# Editing a minibinder against a bacterial DNA repair protein

The target was a bacterial methylated-DNA--[protein]-cysteine S-methyltransferase, and the binder was a helical protein of 82 residues.

Target sequence: MLLTVSTLPSPVGPLALACDAEGRLRGVSFGEGLAKVMRREYPDVALVDGETPEAMRVRLDAYFAGDQAALGCIPWSLDGAVAADGFQARVWRGLADIPAGLTISYGEMARRAGEPGAAQAAGVALNRNPIAVVLPCHRVVGADGAMVGFGGGLERKTWLLRHEGALLL

Starting binder: SRRLEAITESLSDEQFAELERLMDNFFHLYDNPAEFLSERLTDAYDEILAFMRRFGVEEEEFLPRFDSFVRAFLRTRRRRHQ

Predicted complex (target, then binder):
Amino acid sequence: MLLTVSTLPSPVGPLALACDAEGRLRGVSFGEGLAKVMRREYPDVALVDGETPEAMRVRLDAYFAGDQAALGCIPWSLDGAVAADGFQARVWRGLADIPAGLTISYGEMARRAGEPGAAQAAGVALNRNPIAVVLPCHRVVGADGAMVGFGGGLERKTWLLRHEGALLL
Amino acid sequence: SRRLEAITESLSDEQFAELERLMDNFFHLYDNPAEFLSERLTDAYDEILAFMRRFGVEEEEFLPRFDSFVRAFLRTRRRRHQ
Repeated sequence: MLLTVSTLPSPVGPLALACDAEGRLRGVSFGEGLAKVMRREYPDVALVDGETPEAMRVRLDAYFAGDQAALGCIPWSLDGAVAADGFQARVWRGLADIPAGLTISYGEMARRAGEPGAAQAAGVALNRNPIAVVLPCHRVVGADGAMVGFGGGLERKTWLLRHEGALLL
Repeated sequence: SRRLEAITESLSDEQFAELERLMDNFFHLYDNPAEFLSERLTDAYDEILAFMRRFGVEEEEFLPRFDSFVRAFLRTRRRRHQ
């Protein structure tokens, strides 16, 4: 599989993007490490430098400008990922069901993924989220709304939650 | 699961000490808010998985059972340290 890698500026720093030939997002990282994540899930992947697709740029820019619905318009895929048929992919796909402005706990994410009581397992899966922001792992928080862990750092998580209206202060 | 618990209970003292070191590293990172869900936490999990793979455990079984595995590990450690 061939993925085009590009960088998009954002209020949370540069986003590294990986897009397939069908225009679907396969990866988002907050900087370094995109190649590692893409090779983990797609071991035979070829990565080439290119331009961010215009539709992708427009929708991400709109999201960061306050159009919360724009994320849901971004096509993404986990097809052919190593984890595609298991618990991790159930967690990742379940992220798309959390609306902007809301959060759920790690325990609730584990329950939705079919493994009640597996909060630590859900945390590991969320740390491995191949498509940050668009699959909104920042919307999963500790019990009682505790701000814990995020692969992009707590500052980025806080910013995204405030941006979405889930965190008011 | 019953299988993961049985593996943990069957470890030699040397193997259990190796697992204990890996689990303690994971707990240290997991309990630290700055390290929770960090790349270092994921690496710590991957080392535990690599240890368990030596006993025929695959990730598809291990990850969804990880929280129950942690509880079984802690029970076994208490028994060995009594």

The site centred on a helical stretch of the target containing A119, Q120, A121, G123, V124, N127 and R128. Around it lay K36, F87, Q88 and Y106 in helices, and E115, G117, A118, M147, V148, G149 and G151 in loops. All structures and verdicts on binding here came from scoring predicted complexes, with nothing measured.

Each round edited the parent sequence, meaning the best binder up to that point, and was judged against it. Edited positions always belong to the binder.

## Round 1: Y30L and Y45L

Replacing both tyrosines with leucine was predicted to destabilize the complex severely. Y30, in helix 2, had rested against target Q120, and Y45, in helix 3, against target V124 and R128. The variant could not be placed reliably on the target. Leucine may have lacked the reach and flat face of a ring, but the two edits could not be judged separately. Both were dropped.

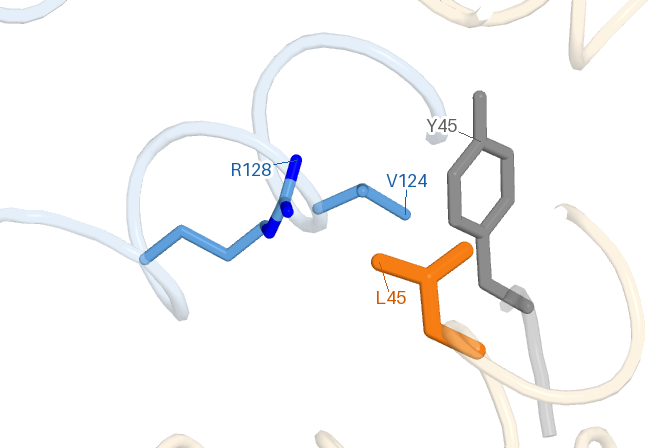
Y45L beside target V124 and R128, with the old side chain in gray, the new one in orange and target residues in blue. Only one of the repeated predictions is pictured each time, with dashes for its possible hydrogen bonds; the description keeps to bonds found in a majority of the models.

## Round 2: P64V and D67E

With P64V and D67E, the modelled interaction got much weaker, so the parent sequence stayed. The loop residue P64 had touched target F87 and E115. D67, in helix 5, had hydrogen-bonded to the backbone of target A119, Q120 and A121. Aspartate suits the exposed NH groups at the start of a helix, and the longer glutamate may have overshot them. Losing proline's rigidity could also have mattered, and no dependable pose emerged to settle the question.

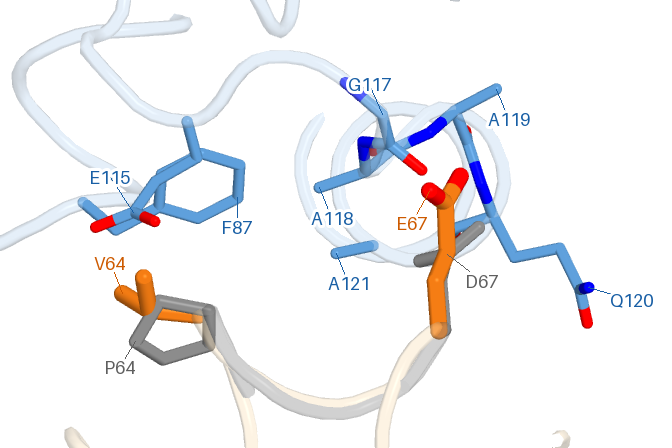
D67E and P64V, laid onto the earlier design's pose, near target F87, E115 and G117 through A121.

## Round 3: Y30W

Y30W was superior by the score and entered the parent sequence. Where tyrosine had reached only target Q120, tryptophan also lay against A119 and G123. Alanine and glycine leave a helix surface open, and the larger ring probably helped by covering it.

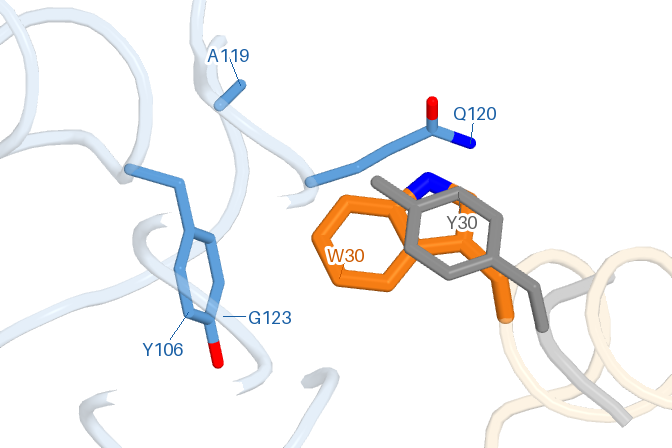
Y30W with target Y106, A119, Q120 and G123.

## Round 4: P64R

The modelled interaction got weaker with P64R, which was not kept. Arginine formed a salt bridge with target E115 but gave up proline's contact with F87, and binder W30 lost touch with target A119. An exposed charge pair apparently did not make up for a rigid, nonpolar residue against an aromatic ring.

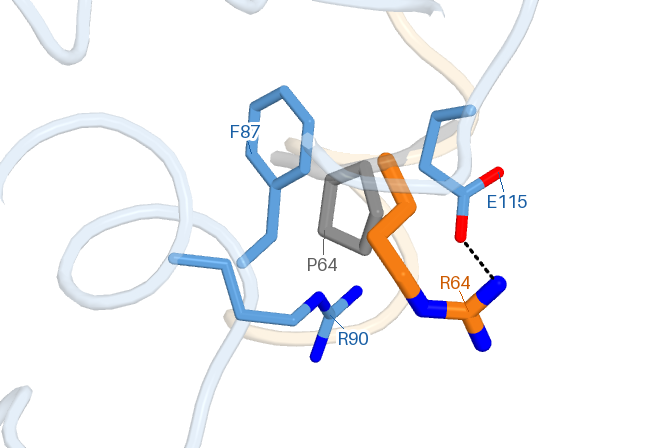
P64R with target F87, R90 and E115.

## Round 5: D46E and E59D

Together, D46E and E59D were predicted to stabilize the complex, and both were carried forward. The acid in helix 3 grew longer and the one in helix 4 shorter, yet each kept its salt bridge to target R128. Binder T42 lost contact with R128, and binder D43 lost a salt bridge to target K36. The new lengths may have fitted the arginine better, although the contacts did not explain the gain.

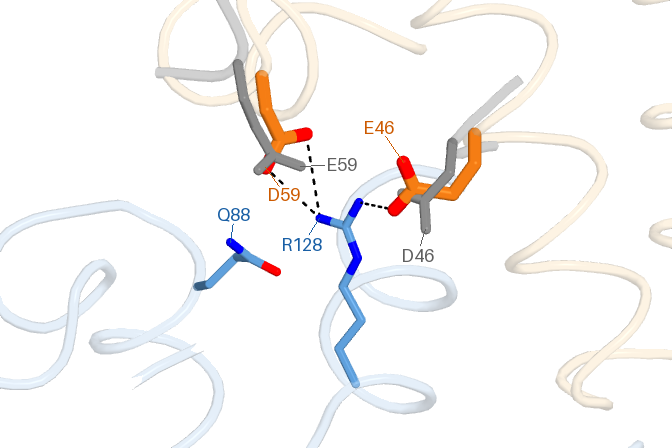
E59D and D46E with target Q88 and R128.

## Round 6: W30Y and D59E

The reversions W30Y and D59E were far inferior by the score and were discarded. Tyrosine kept target Q120 but no longer covered A119 or G123, and binder F26 also came away from Q120. E59 still paired with target R128. The smaller ring was a plausible cause, given round 3, though the longer acid may have contributed.

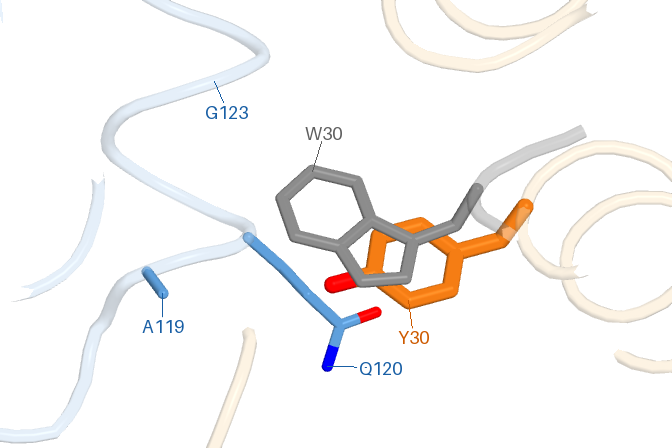
W30Y with target A119, Q120 and G123.

## Round 7: L63F and V70A

A large destabilization was predicted for L63F with V70A, and neither was kept. L63, in helix 4, had nestled among target F87, Q88, A121 and V124. Phenylalanine retained these neighbours and added A125 and R128, while position 70 in helix 5 only grazed target Q120 before and after. Binder L41 gained contact with target V124, but binder S38 lost its backbone hydrogen bond to N127. The ring may have been too bulky despite its wider reach, although its effect was not isolated.

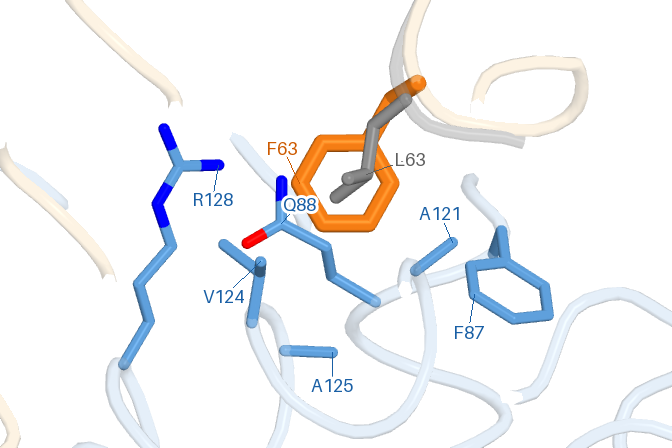
L63F with target F87, Q88, A121, V124, A125 and R128.

## Round 8: D67P

D67P made the modelled interaction far weaker and was rejected. Proline touched only target A118, and the hydrogen bonds to the backbone of A119, Q120 and A121 disappeared. Binder F26 and F66 lost target Q120, and W30 lost A119. A new hydrogen bond from binder D59 to target Q88 did not compensate. The aspartate seemed to anchor this whole region, a job that proline's side chain, unable to accept hydrogen bonds, could not do.

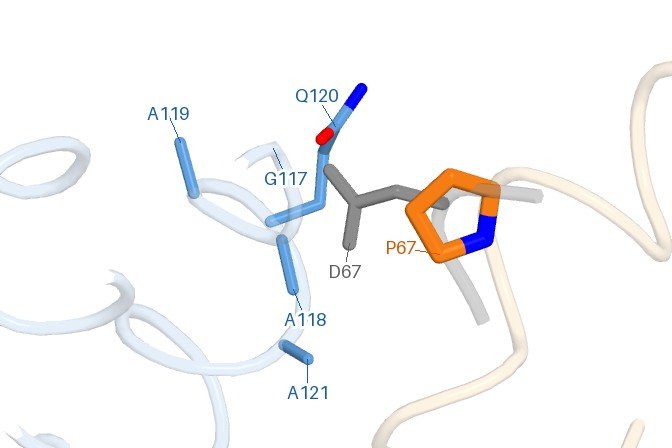
D67P with target G117, A118, A119, Q120 and A121.

## Round 9: E5R

E5R left the predicted stability essentially unchanged, so the parent sequence stood. Neither residue at this helix 1 position made lasting contact with the target, which probably explained why reversing the charge was tolerated. Elsewhere, binder F36 settled against target G149 without evident benefit.

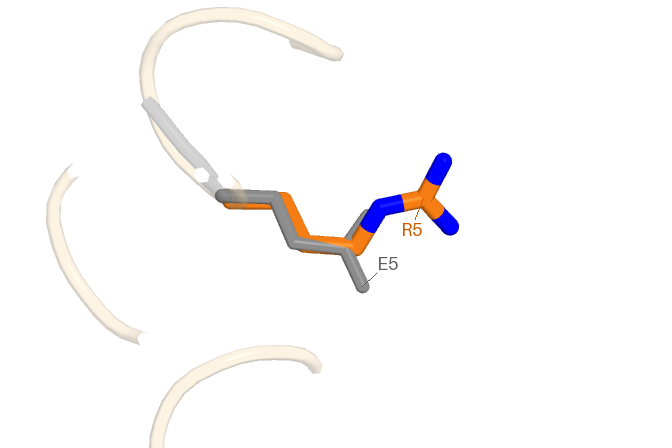
E5R, with no target residue close enough to be drawn.

## Round 10: T42E

By the score, T42E was level with the parent sequence, and it was not adopted. Threonine, in helix 3, had hydrogen-bonded to target N127. Glutamate bonded to N127 through its backbone instead and lay against N127 and R128. Binder P33 reached target M147, binder L41 reached G123, and binder R40 bonded to the backbone of N127, while binder S38 lost its bond to that residue. These changes appeared to balance out.

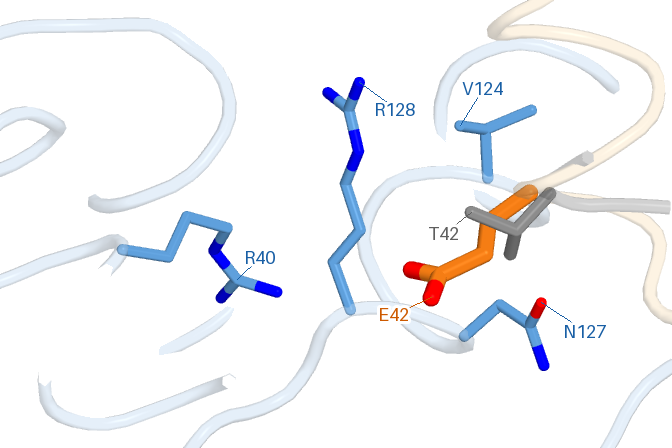
T42E with target R40, V124, N127 and R128.

## Round 11: F36I and L37V

The modelled interaction held about steady with F36I and L37V, and neither was retained. In this binder loop, F36 had brushed target G149 and F150, and L37 had rested on G149. The smaller replacements had no persistent contacts, suggesting that the old ones had contributed little.

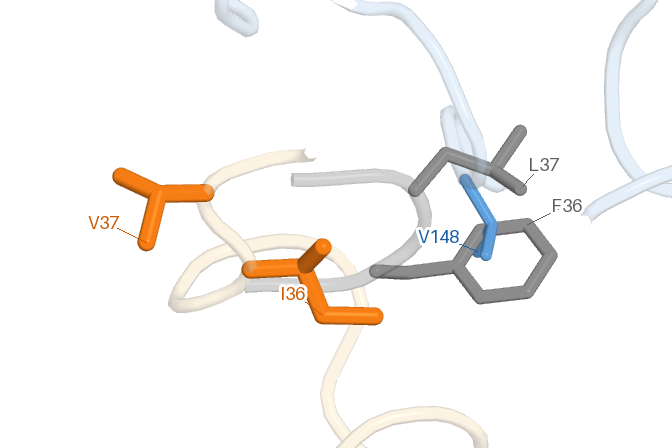
L37V and F36I near target V148, with the old binder laid onto the new pose.

## Round 12: F36S and T42S

F36S with T42S was predicted to stabilize the complex, and both joined the parent sequence. S36 lost phenylalanine's faint contacts. S42 kept a side-chain hydrogen bond to target N127, added a backbone bond and sat closely against it. Binder R40 also engaged N127 and binder P33 met target M147, while the bond from binder S38 to N127 was lost.

Serine retains threonine's hydroxyl without its methyl group, which may have allowed a closer fit. However, similar neighbouring changes had brought no gain in round 10, and neither serine was tested alone.

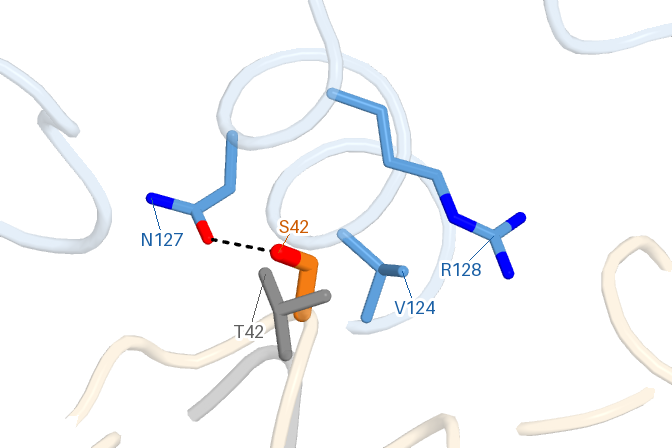
T42S with target V124, N127 and R128.

## Round 13: R71H

R71H made no real difference to the score and was left out. Arginine, in helix 5, had only skimmed target G117, and histidine made no regular contact. The position seemed too peripheral to matter much.

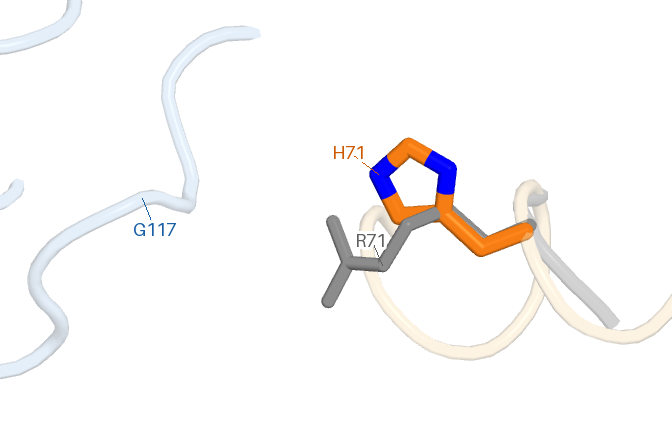
R71H near target G117.

## Round 14: R40K and R71E

Predicted stability was much the same after R40K and R71E, so neither was carried forward. The binder's loop residue R40 had hydrogen-bonded to the backbone and side chain of target N127, whereas lysine hardly reached it. E71 lost the faint contact with target G117. Binder S38 regained its backbone bond to N127, which may have offset the loss of arginine's bonds.

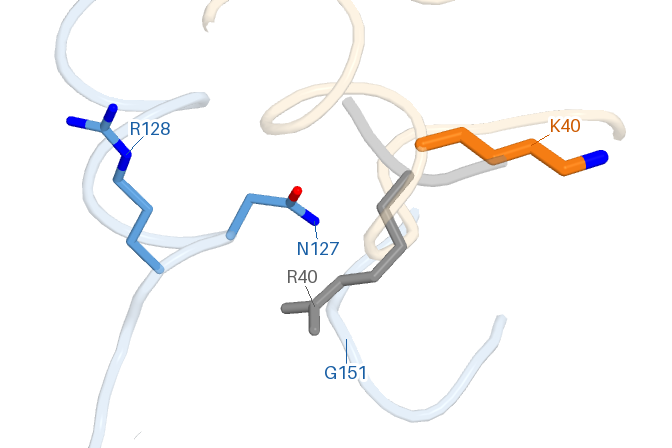
R40K with target N127, R128 and G151.

## Round 15: Y45E and E46Y

Exchanging neighbours through Y45E and E46Y made the modelled interaction much weaker, and the swap was dropped. Y45 had covered target V124 and R128, while E46 had paired with R128. No trustworthy pose was found for the variant. Adjacent helix residues point about 100 degrees apart, so the swap probably aimed an acid at the nonpolar valine and moved the ring away from it.

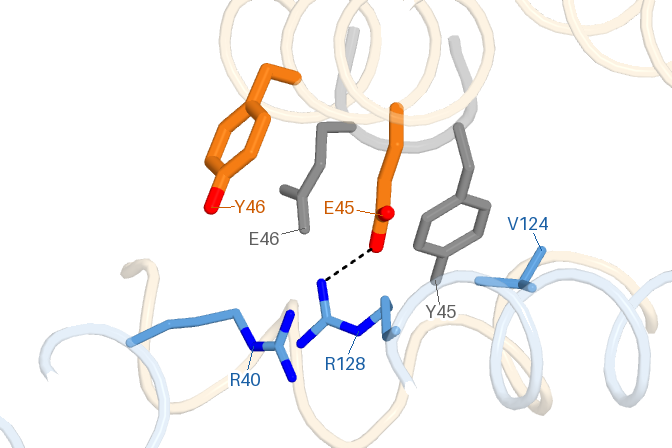
Y45E and E46Y with target R40, V124 and R128.

## Round 16: L41K and L63V

The combination of L41K and L63V was far inferior by the score and was set aside. L41, in helix 3, had lain against target G123, V124 and N127 and made a backbone hydrogen bond to N127, but lysine kept only a glancing contact with N127. V63 held target F87 and Q88 but fell short of A121 and V124. The binder shifted, with its W30 moving from target Y106 and A119 toward G123, V124 and N127. Both edits took nonpolar cover from V124, so either could have caused the decline.

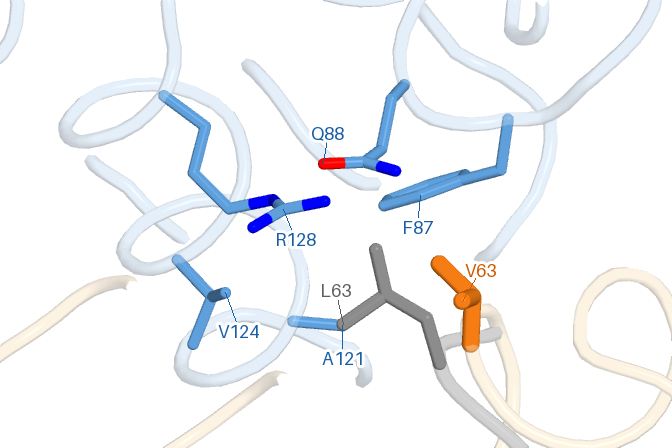
L63V with target F87, Q88, A121, V124 and R128.

## Round 17: Y45F

Y45F was predicted to destabilize the complex and was not kept. Phenylalanine stayed against target V124 but lost R128. Binder R40 loosened from target N127 and binder L41 from G123, while new contacts, including a hydrogen bond from binder S42 to target R128, did not make up the difference. The edit removed only a hydroxyl, which had perhaps helped hold the ring alongside the arginine.

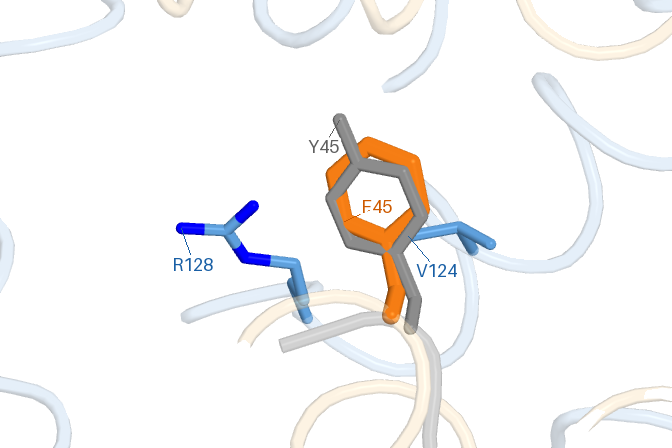
Y45F with target V124 and R128.

## What this target wants from a binder

The best design came from round 12 and carried Y30W, F36S, T42S, D46E and E59D. It was far superior to the starting binder by the score, and its interface was predicted with confidence.

Final binder: SRRLEAITESLSDEQFAELERLMDNFFHLWDNPAESLSERLSDAYEEILAFMRRFGVEDEEFLPRFDSFVRAFLRTRRRRHQ

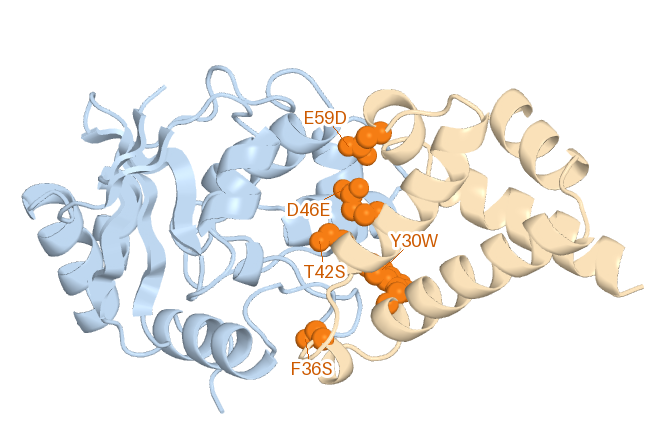
The whole final complex, with the target in pale blue, the binder in pale orange and side chains that differ from the start as orange spheres.

The predictions favor nonpolar cover along the target helix from A119 to V124. Binder position 30 did best with tryptophan, which in the final model reached target Y106, A119, Q120 and V148, while binder F26 and F66 also met Q120. Tyrosine was preferred at 45, spanning target V124 and R128, and proline at 64, against target F87. Leucines at 41 and 63 flanked target V124 and appear worth keeping, although each was changed only alongside another edit.

Among polar contacts, the predictions favor aspartate at binder 67, facing the backbone of target A119 to A121. They also favor acids around target R128, best seen as the pair E46 and D59, and hydrogen bonds to target N127, supplied by binder residues 40 to 42.

Edits to avoid, on this computed evidence, are those that shrink the rings at 30 or 45, remove the hydroxyl at 45, displace the aspartate at 67 or trade the proline at 64 for a salt bridge. Resizing 63 and adding charge at 41 also call for caution. Binder positions 5, 36, 37, 40 and 71 tolerated the substitutions tried and look like the safest places for variation.